The target was an anti-sigma factor antagonist from Thalassospira.

Target sequence: MALEVKIDGSVHIILMVGRLDSSSAGEAETTVKAVIDQGATRLLIDMSGLDYISSAGLRVVLVAAKNMQKSGGAMAICGMSPSVREVFEMTGFLKILKVYDRESEAKEALEG

Starting nanobody, numbered sequentially along the chain: EVQLVESGGGLVQAGGSLRLSCVASGIDLADVNIAWYRQPPGNERDWVATILGEYTLYADSVKGRFTVSRDNAKNTLYLQMNSLEPEDTATYYCWDINHKIWGQGTLVTVSS

Predicted structure:
Amino acid sequence: MALEVKIDGSVHIILMVGRLDSSSAGEAETTVKAVIDQGATRLLIDMSGLDYISSAGLRVVLVAAKNMQKSGGAMAICGMSPSVREVFEMTGFLKILKVYDRESEAKEALEG
Amino acid sequence: EVQLVESGGGLVQAGGSLRLSCVASGIDLADVNIAWYRQPPGNERDWVATILGEYTLYADSVKGRFTVSRDNAKNTLYLQMNSLEPEDTATYYCWDINHKIWGQGTLVTVSS
């Protein structure tokens, strides 16, 4: 699992590459928490490099969303593969998260 | 082999309560993450709730009336349904997130 963090304007972007499962969830959670603790008010999780997500990975995303809501910030997700999107759909996550096809769409929504 | 078996369905009057069970075998329930679904007669399966570790998500139509819980000693997940309405009539299923398997379903009929 590789995690890349960048700032583009007012948006903190976390690119997730590989598999987000029980073996990688701890590292992902630590990275997301560090970004939020640095004061990120607009968080974009870019899943365009993500091949797989398990229930442990879903928990990382849910915790991130709850922490951003608690701080008054906003969160979005972009770039899901069909297989990853299916997991979000089947668990009701698409009803509670802001999801976009492309990074540019997600950034525009977060910055507006 | 992972298996899910739902039970506890039956006939109940509007305003009543019912507790459904989902018994898991082939996995330890402490790490079991499931979604509850329901299929009204002649309709598609609709998402009801998701249990994800200590976190729960609910569809708007059941929020405040339904509660998920678990009993790890019995390898059992529960769906407590209160203030039942005729629109809650459906076959209820549990779905394991990681193994992507369904139970057989249990029928709930709510009469007016």

All structures and binding effects described here were computed, and none was measured.

Leu52Gln/Lys100Phe was a large predicted loss against the starting design. Leu52, in CDR2, had rested against target Ser55, Leu58, Arg59 and Phe93, while Lys100, in CDR3, only grazed target Val87. The mutant could not be placed reliably on the target, so neither mutation's role was clear.

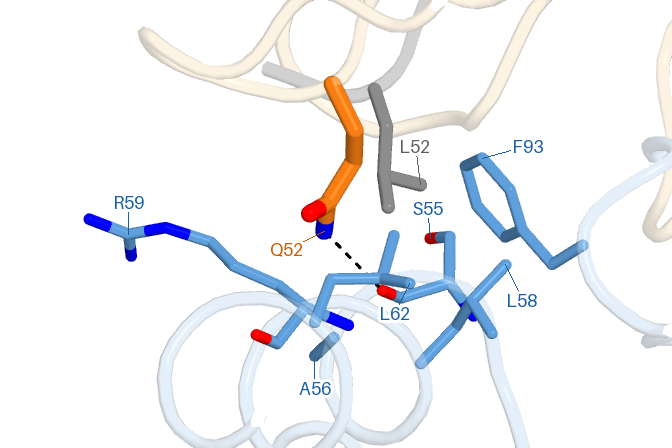
Leu52Gln near target Ser55, Leu58, Arg59 and Phe93, with the old side chain gray, the new one orange and target residues blue. Throughout, dashed lines are the polar contacts of just the one model drawn; some don't hold up in repeat predictions, and the text doesn't count them.

Asp28Leu/Asp31Phe was expected to hurt badly. Neither CDR1 position touched the target consistently, before or after, yet binder Thr50 lost its packing against target Thr91, and binder Ile97 came away from target Ser55. Exchanging charges for greasy groups may have disturbed the loop indirectly.

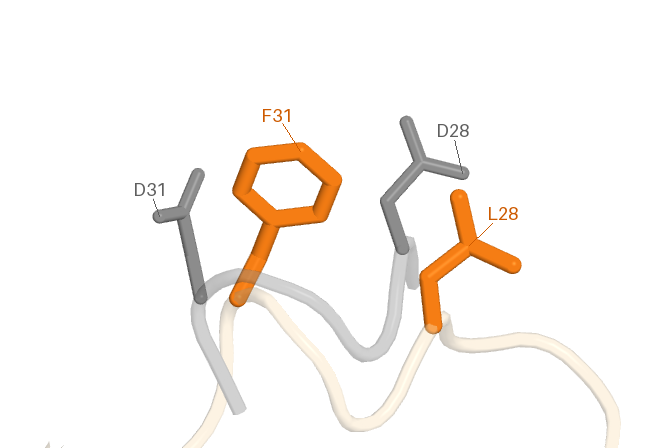
Asp28Leu/Asp31Phe, with no target residue close enough to draw.

Tyr55Phe/Leu57Tyr/Asn98Asp gave a predicted gain and became the running best. In CDR2, Phe55 kept the tyrosine's contacts with target Leu62, Val63 and Lys66 and added Arg59, while Tyr57 covered target Phe93 and Ile96 as leucine had. In CDR3, Asp98 retained the hydrogen bonds to target Ser55 and also packed against it. Binder Thr50 reached target Phe93 too. Fuller packing may have helped, but no single mutation could be credited.

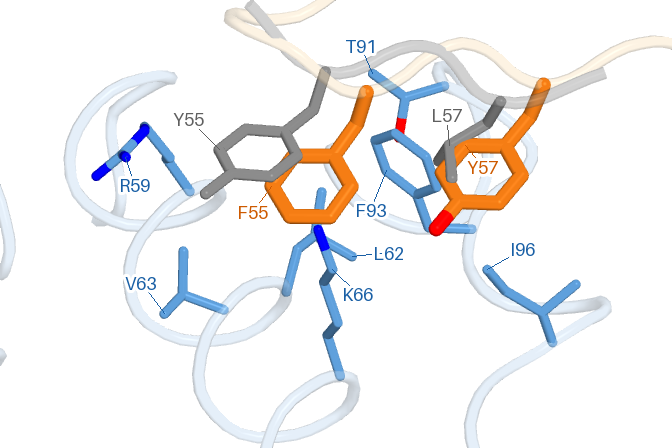
Tyr55Phe/Leu57Tyr among target Arg59, Leu62, Val63, Lys66, Phe93 and Ile96.

Glu54Gln/Asp98Asn brought a large predicted loss. Neutralizing CDR2 position 54 removed its salt bridge with target Arg59, and neighboring Phe55 let go of target Leu62 and Lys66. Asn98 still hydrogen-bonded to target Ser55, without the packing. Since the starting design had accommodated Asn98, the broken salt bridge seemed the likelier cause.

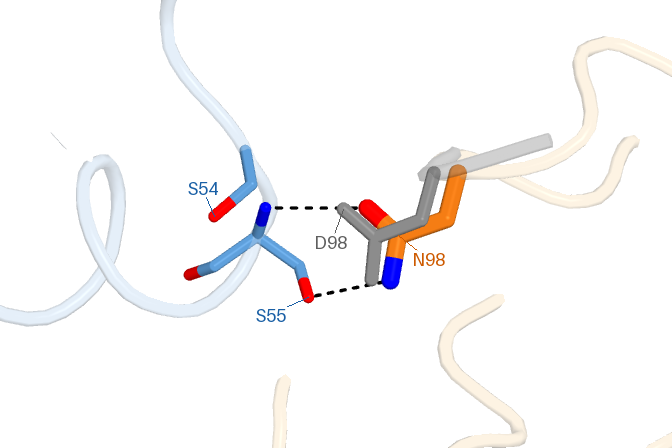
Asp98Asn beside target Ser54 and Ser55.

Phe55Asp/Ile97Leu was expected to hurt considerably. Asp55 traded the ring's broad contacts for a salt bridge with target Lys66, and binder Glu54 lost its own with target Arg59. In CDR3, Leu97 added target Leu58 to the isoleucine's partners, Ser55 and Thr91, and framework Tyr37 gained a hydrogen bond to the target's Glu89 backbone. These additions apparently could not replace the aromatic packing.

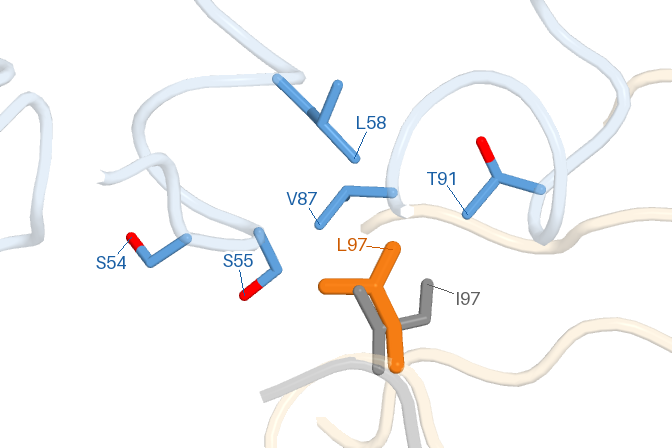
Ile97Leu near target Ser55, Leu58 and Thr91.

With Leu52Trp/Ile97Leu, the predicted loss was large. Both original side chains had lain against target Ser55, and the mutant had no dependable binding pose. Tryptophan may have been too bulky beside target Leu58 and Arg59, although Leu97 could also have contributed.

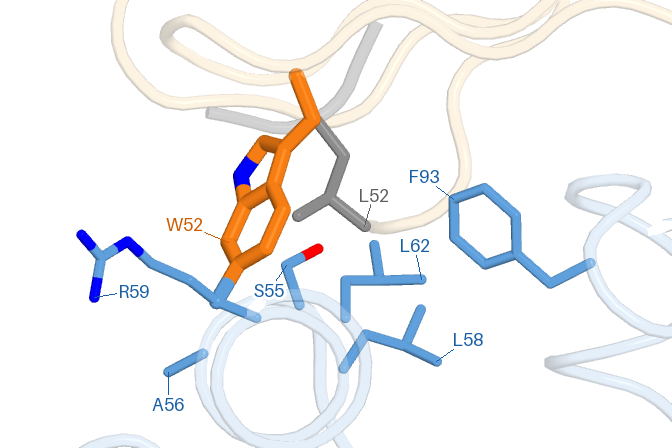
Leu52Trp near target Ser55, Leu58, Arg59 and Phe93.

Asn33Lys/Asp98Thr was also expected to hurt severely. Asn33, in CDR1, and Asp98 had both hydrogen-bonded to target Ser55, so the mutant altered this polar anchor from both loops at once. Its placement was too uncertain to show which contacts survived.

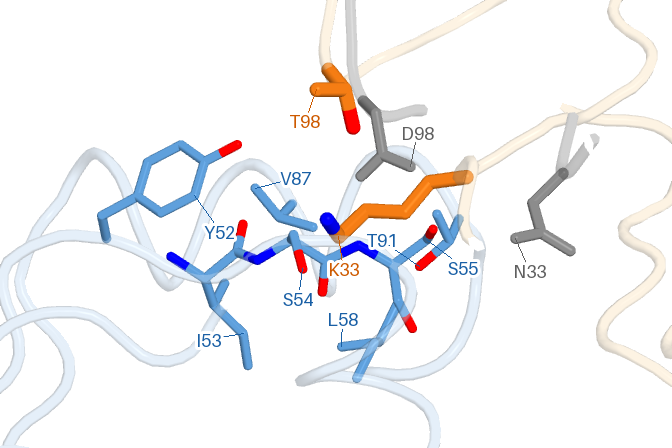
Asn33Lys/Asp98Thr laid onto the earlier design's pose, near target Tyr52, Ser54, Ser55 and Thr91.

Ala30Glu/Leu52Val was expected to help, and both mutations were carried into the running best. CDR1 position 30 made no lasting target contact in either form. The shorter Val52 gave up target Ser55, Leu58 and Phe93, kept Arg59 and picked up Leu62. A compact side chain may have fitted that helix better, but the contacts did not clearly explain the gain.

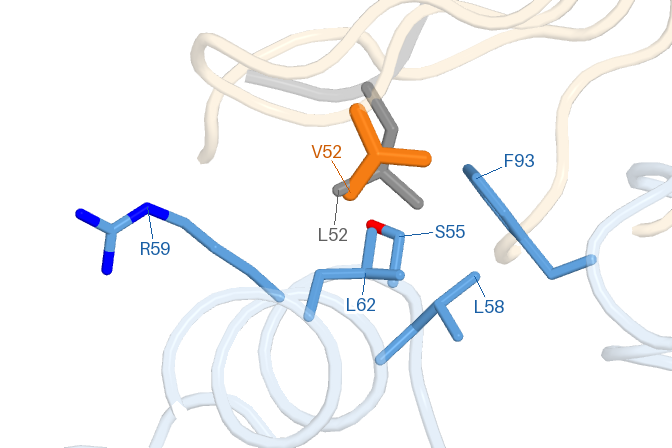
Leu52Val among target Ser55, Leu58, Arg59, Leu62 and Phe93.

Tyr57Ser/Asp98Pro produced a large predicted loss. Ser57 hydrogen-bonded to the backbone of target Gly92 and still touched Phe93, but no longer reached Ile96. Pro98 leaned on target Tyr52, giving up the hydrogen bonds to Ser55. Binder Ile97 and Trp102 also left target Ser55 and Met90, respectively. New contacts from binder Val52 and Phe55 to target Phe93 apparently did not compensate.

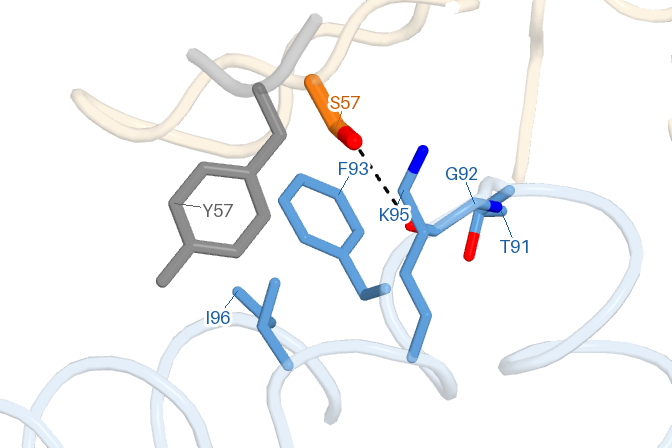
Tyr57Ser beside target Gly92, Phe93 and Ile96.

For Glu54Arg/Ile97Tyr, the prediction was a heavy loss. No trustworthy pose emerged. Arg54 put a positive charge where glutamate had paired with target Arg59, and Tyr97 put a ring where isoleucine had fitted against target Ser55 and Thr91. Repulsion, crowding or both could have been responsible.

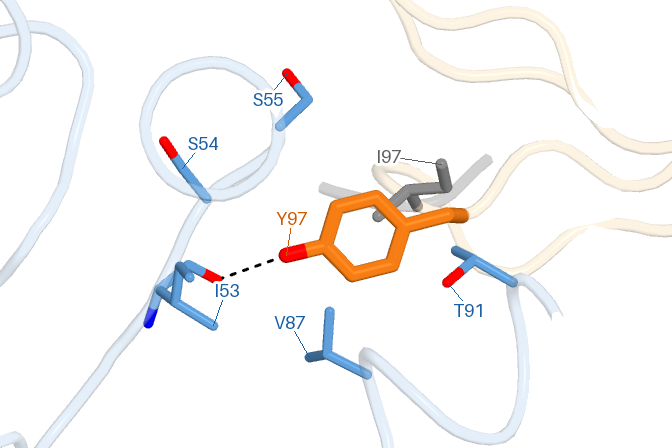
Ile97Tyr near target Ser55, Val87 and Thr91.

Gly53Leu/Phe55Thr was expected to hurt greatly. In CDR2, Leu53 packed against target Arg59, which glycine had only brushed, but Thr55 lost all the ring's steady contacts. Binder Val52 gained target Phe93, and binder Tyr57 gained target Leu62. As with Asp55, a small polar residue seemed unable to cover the target helix.

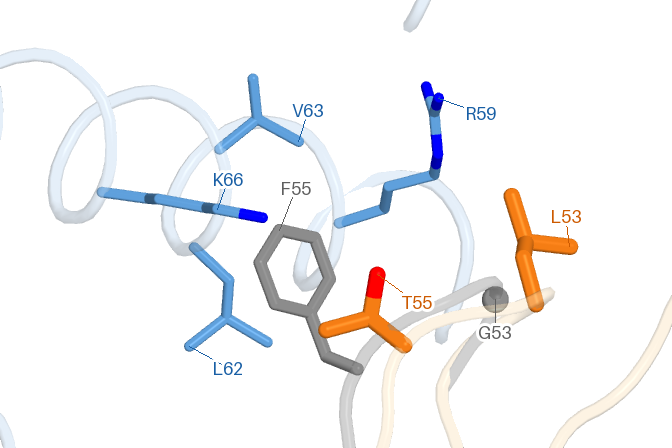
Gly53Leu/Phe55Thr facing target Arg59, Leu62, Val63 and Lys66.

Glu30Arg/Asp98Ser came out as a large predicted loss. Position 30 stayed clear of the target. Ser98 kept a hydrogen bond to target Ser55 but lost the backbone bond and the packing. Binder Ile97 left that serine too, and binder Phe55 left target Arg59 and Leu62, the latter taken up by binder Tyr57. Serine may have been too short, though the charge reversal could also have mattered.

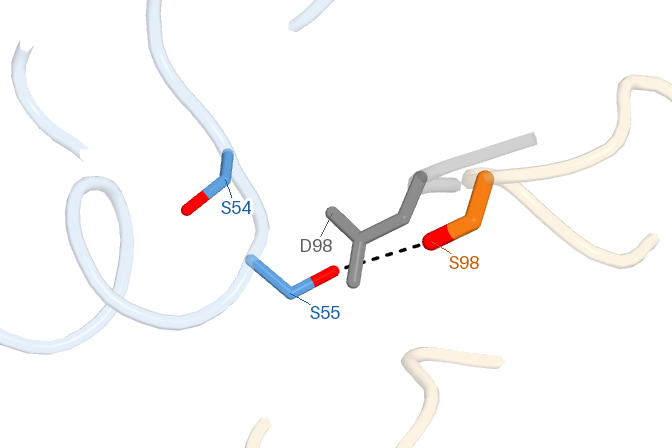
Asp98Ser beside target Ser54 and Ser55.

Leu29Ala/Tyr57Leu was a predicted gain and became the running best. CDR1 position 29 had no stable target contact before or after. The restored Leu57 held target Phe93 and Ile96 and added Gly92. Leucine may have suited this nonpolar patch better, but its effect could not be separated from that of Ala29.

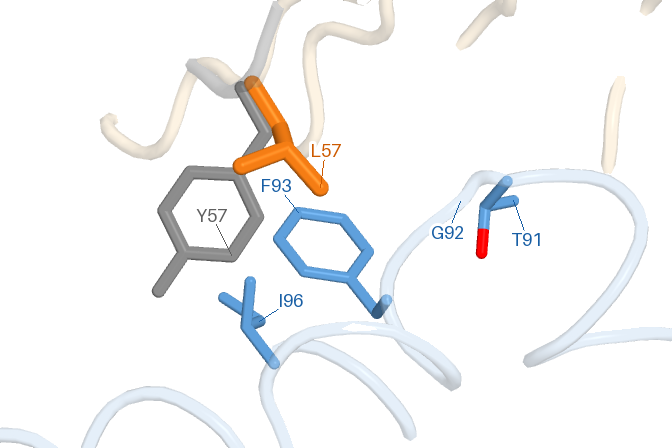
Tyr57Leu against target Gly92, Phe93 and Ile96.

Thr50Ile/Leu57Gly was expected to hurt substantially. In CDR2, Ile50 still packed against target Thr91 and Phe93 but lacked the hydroxyl that had bonded to the Thr91 backbone. Gly57, having no side chain, left target Gly92, Phe93 and Ile96 altogether. Both changes plausibly contributed.

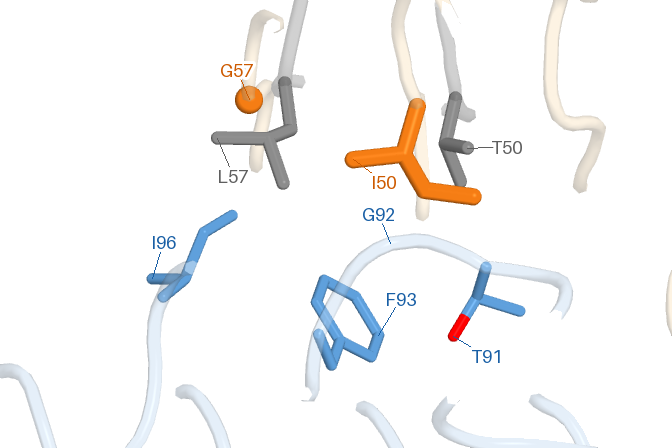
Thr50Ile/Leu57Gly near target Thr91, Gly92, Phe93 and Ile96.

Leu57Asn/Ile97His led to a steep predicted loss. Like serine earlier, Asn57 bonded to the target's Gly92 backbone and kept Phe93 but lost Ile96. His97 touched target Ser54, Ser55 and Val87 while leaving Thr91, and framework Trp47 lost its hydrogen bond to that threonine's backbone. Although binder Val52 gained target Phe93, the hold around target Thr91 appeared to loosen.

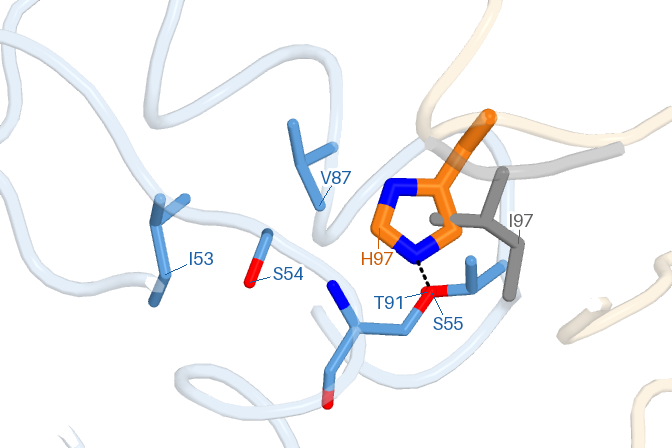
Ile97His among target Ser54, Ser55, Val87 and Thr91.

Asn33Glu/Val52Asp was expected to make little difference, and the running best stood. Both new carboxylates formed salt bridges with target Arg59, while binder Glu54 lost its own. Glu33 still touched target Ser55 but without the hydrogen bond, and Asp52 exchanged target Leu58 and Leu62 for Ser55. Binder Phe55 and Asp98 lost packing against target Lys66 and Ser55, respectively. The new charge pairs seemed roughly to offset what was given up.

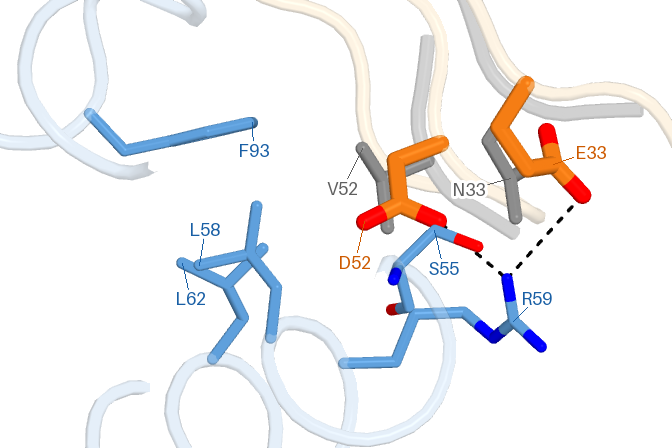
Asn33Glu/Val52Asp near target Ser55, Leu58, Arg59 and Leu62.

Leu57Arg/Ile97Phe was a predicted loss, though a milder one than the earlier losses. Arg57 bonded to the target's Gly92 backbone and still reached Phe93 and Ile96. Phe97 kept target Ser55 and Thr91 and added Val87. Binder Val52 and Phe55 gained target Phe93, but Val52 lost target Leu62. Retained packing may have limited the damage, though the contacts did not explain the loss itself.

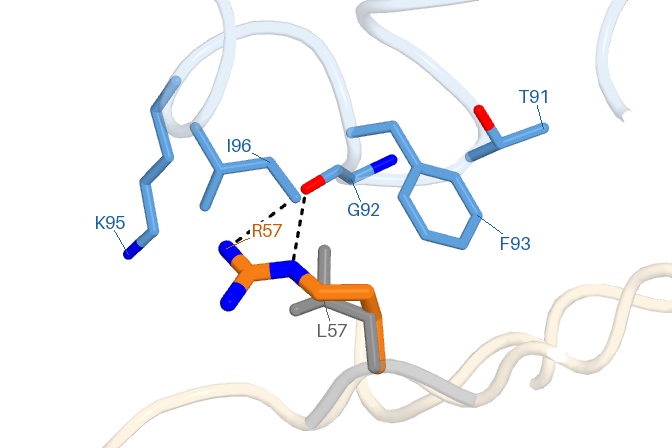
Leu57Arg beside target Gly92, Phe93 and Ile96.

The best design overall was Leu29Ala/Ala30Glu/Leu52Val/Tyr55Phe/Asn98Asp, a large predicted gain over the start, with a confidently modelled interface.

Final sequence: EVQLVESGGGLVQAGGSLRLSCVASGIDAEDVNIAWYRQPPGNERDWVATIVGEFTLYADSVKGRFTVSRDNAKNTLYLQMNSLEPEDTATYYCWDIDHKIWGQGTLVTVSS

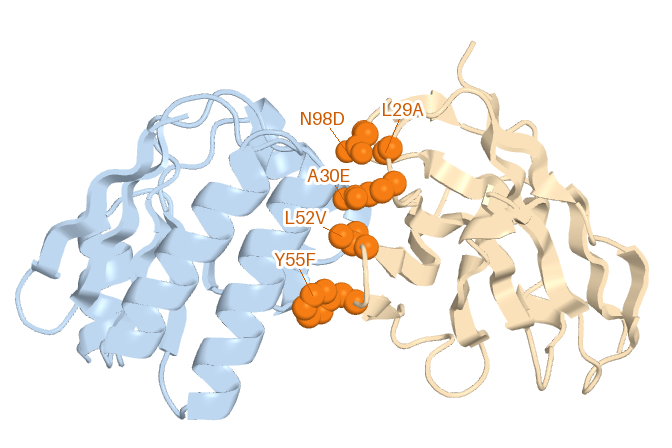
The final complex, with the target pale blue, the binder pale orange and side chains that differ from the start as orange spheres.

Overall, the predictions favored nonpolar packing held in place by polar anchors. The target helix bearing Leu58, Arg59, Leu62, Val63 and Lys66 was best served by a compact valine at binder position 52 and an aromatic ring at 55. Target Arg59 favored a nearby carboxylate, supplied by Glu54, and extra acids brought no net gain. Target Phe93 and Ile96 suited leucine or tyrosine at binder position 57.

Target Ser55 favored hydrogen bonds from binder Asn33 and Asp98, with Ile97 packed against it and target Thr91. Binder Thr50 and Trp47 bonded to the Thr91 backbone, while binder Tyr37, Trp95 and Trp102 surrounded target Met90. Of these, only Thr50 was mutated.

Because mutations always came in combination, the cautions remained inferences. The predictions disfavored binders with glutamine or tryptophan at 52, no acid at 54, small polar residues at 55, glycine or polar replacements at 57, any tested substitute for Ile97, or serine, threonine or proline at 98. They also went against greasy replacements for Asp28 and Asp31, even though neither held the target directly.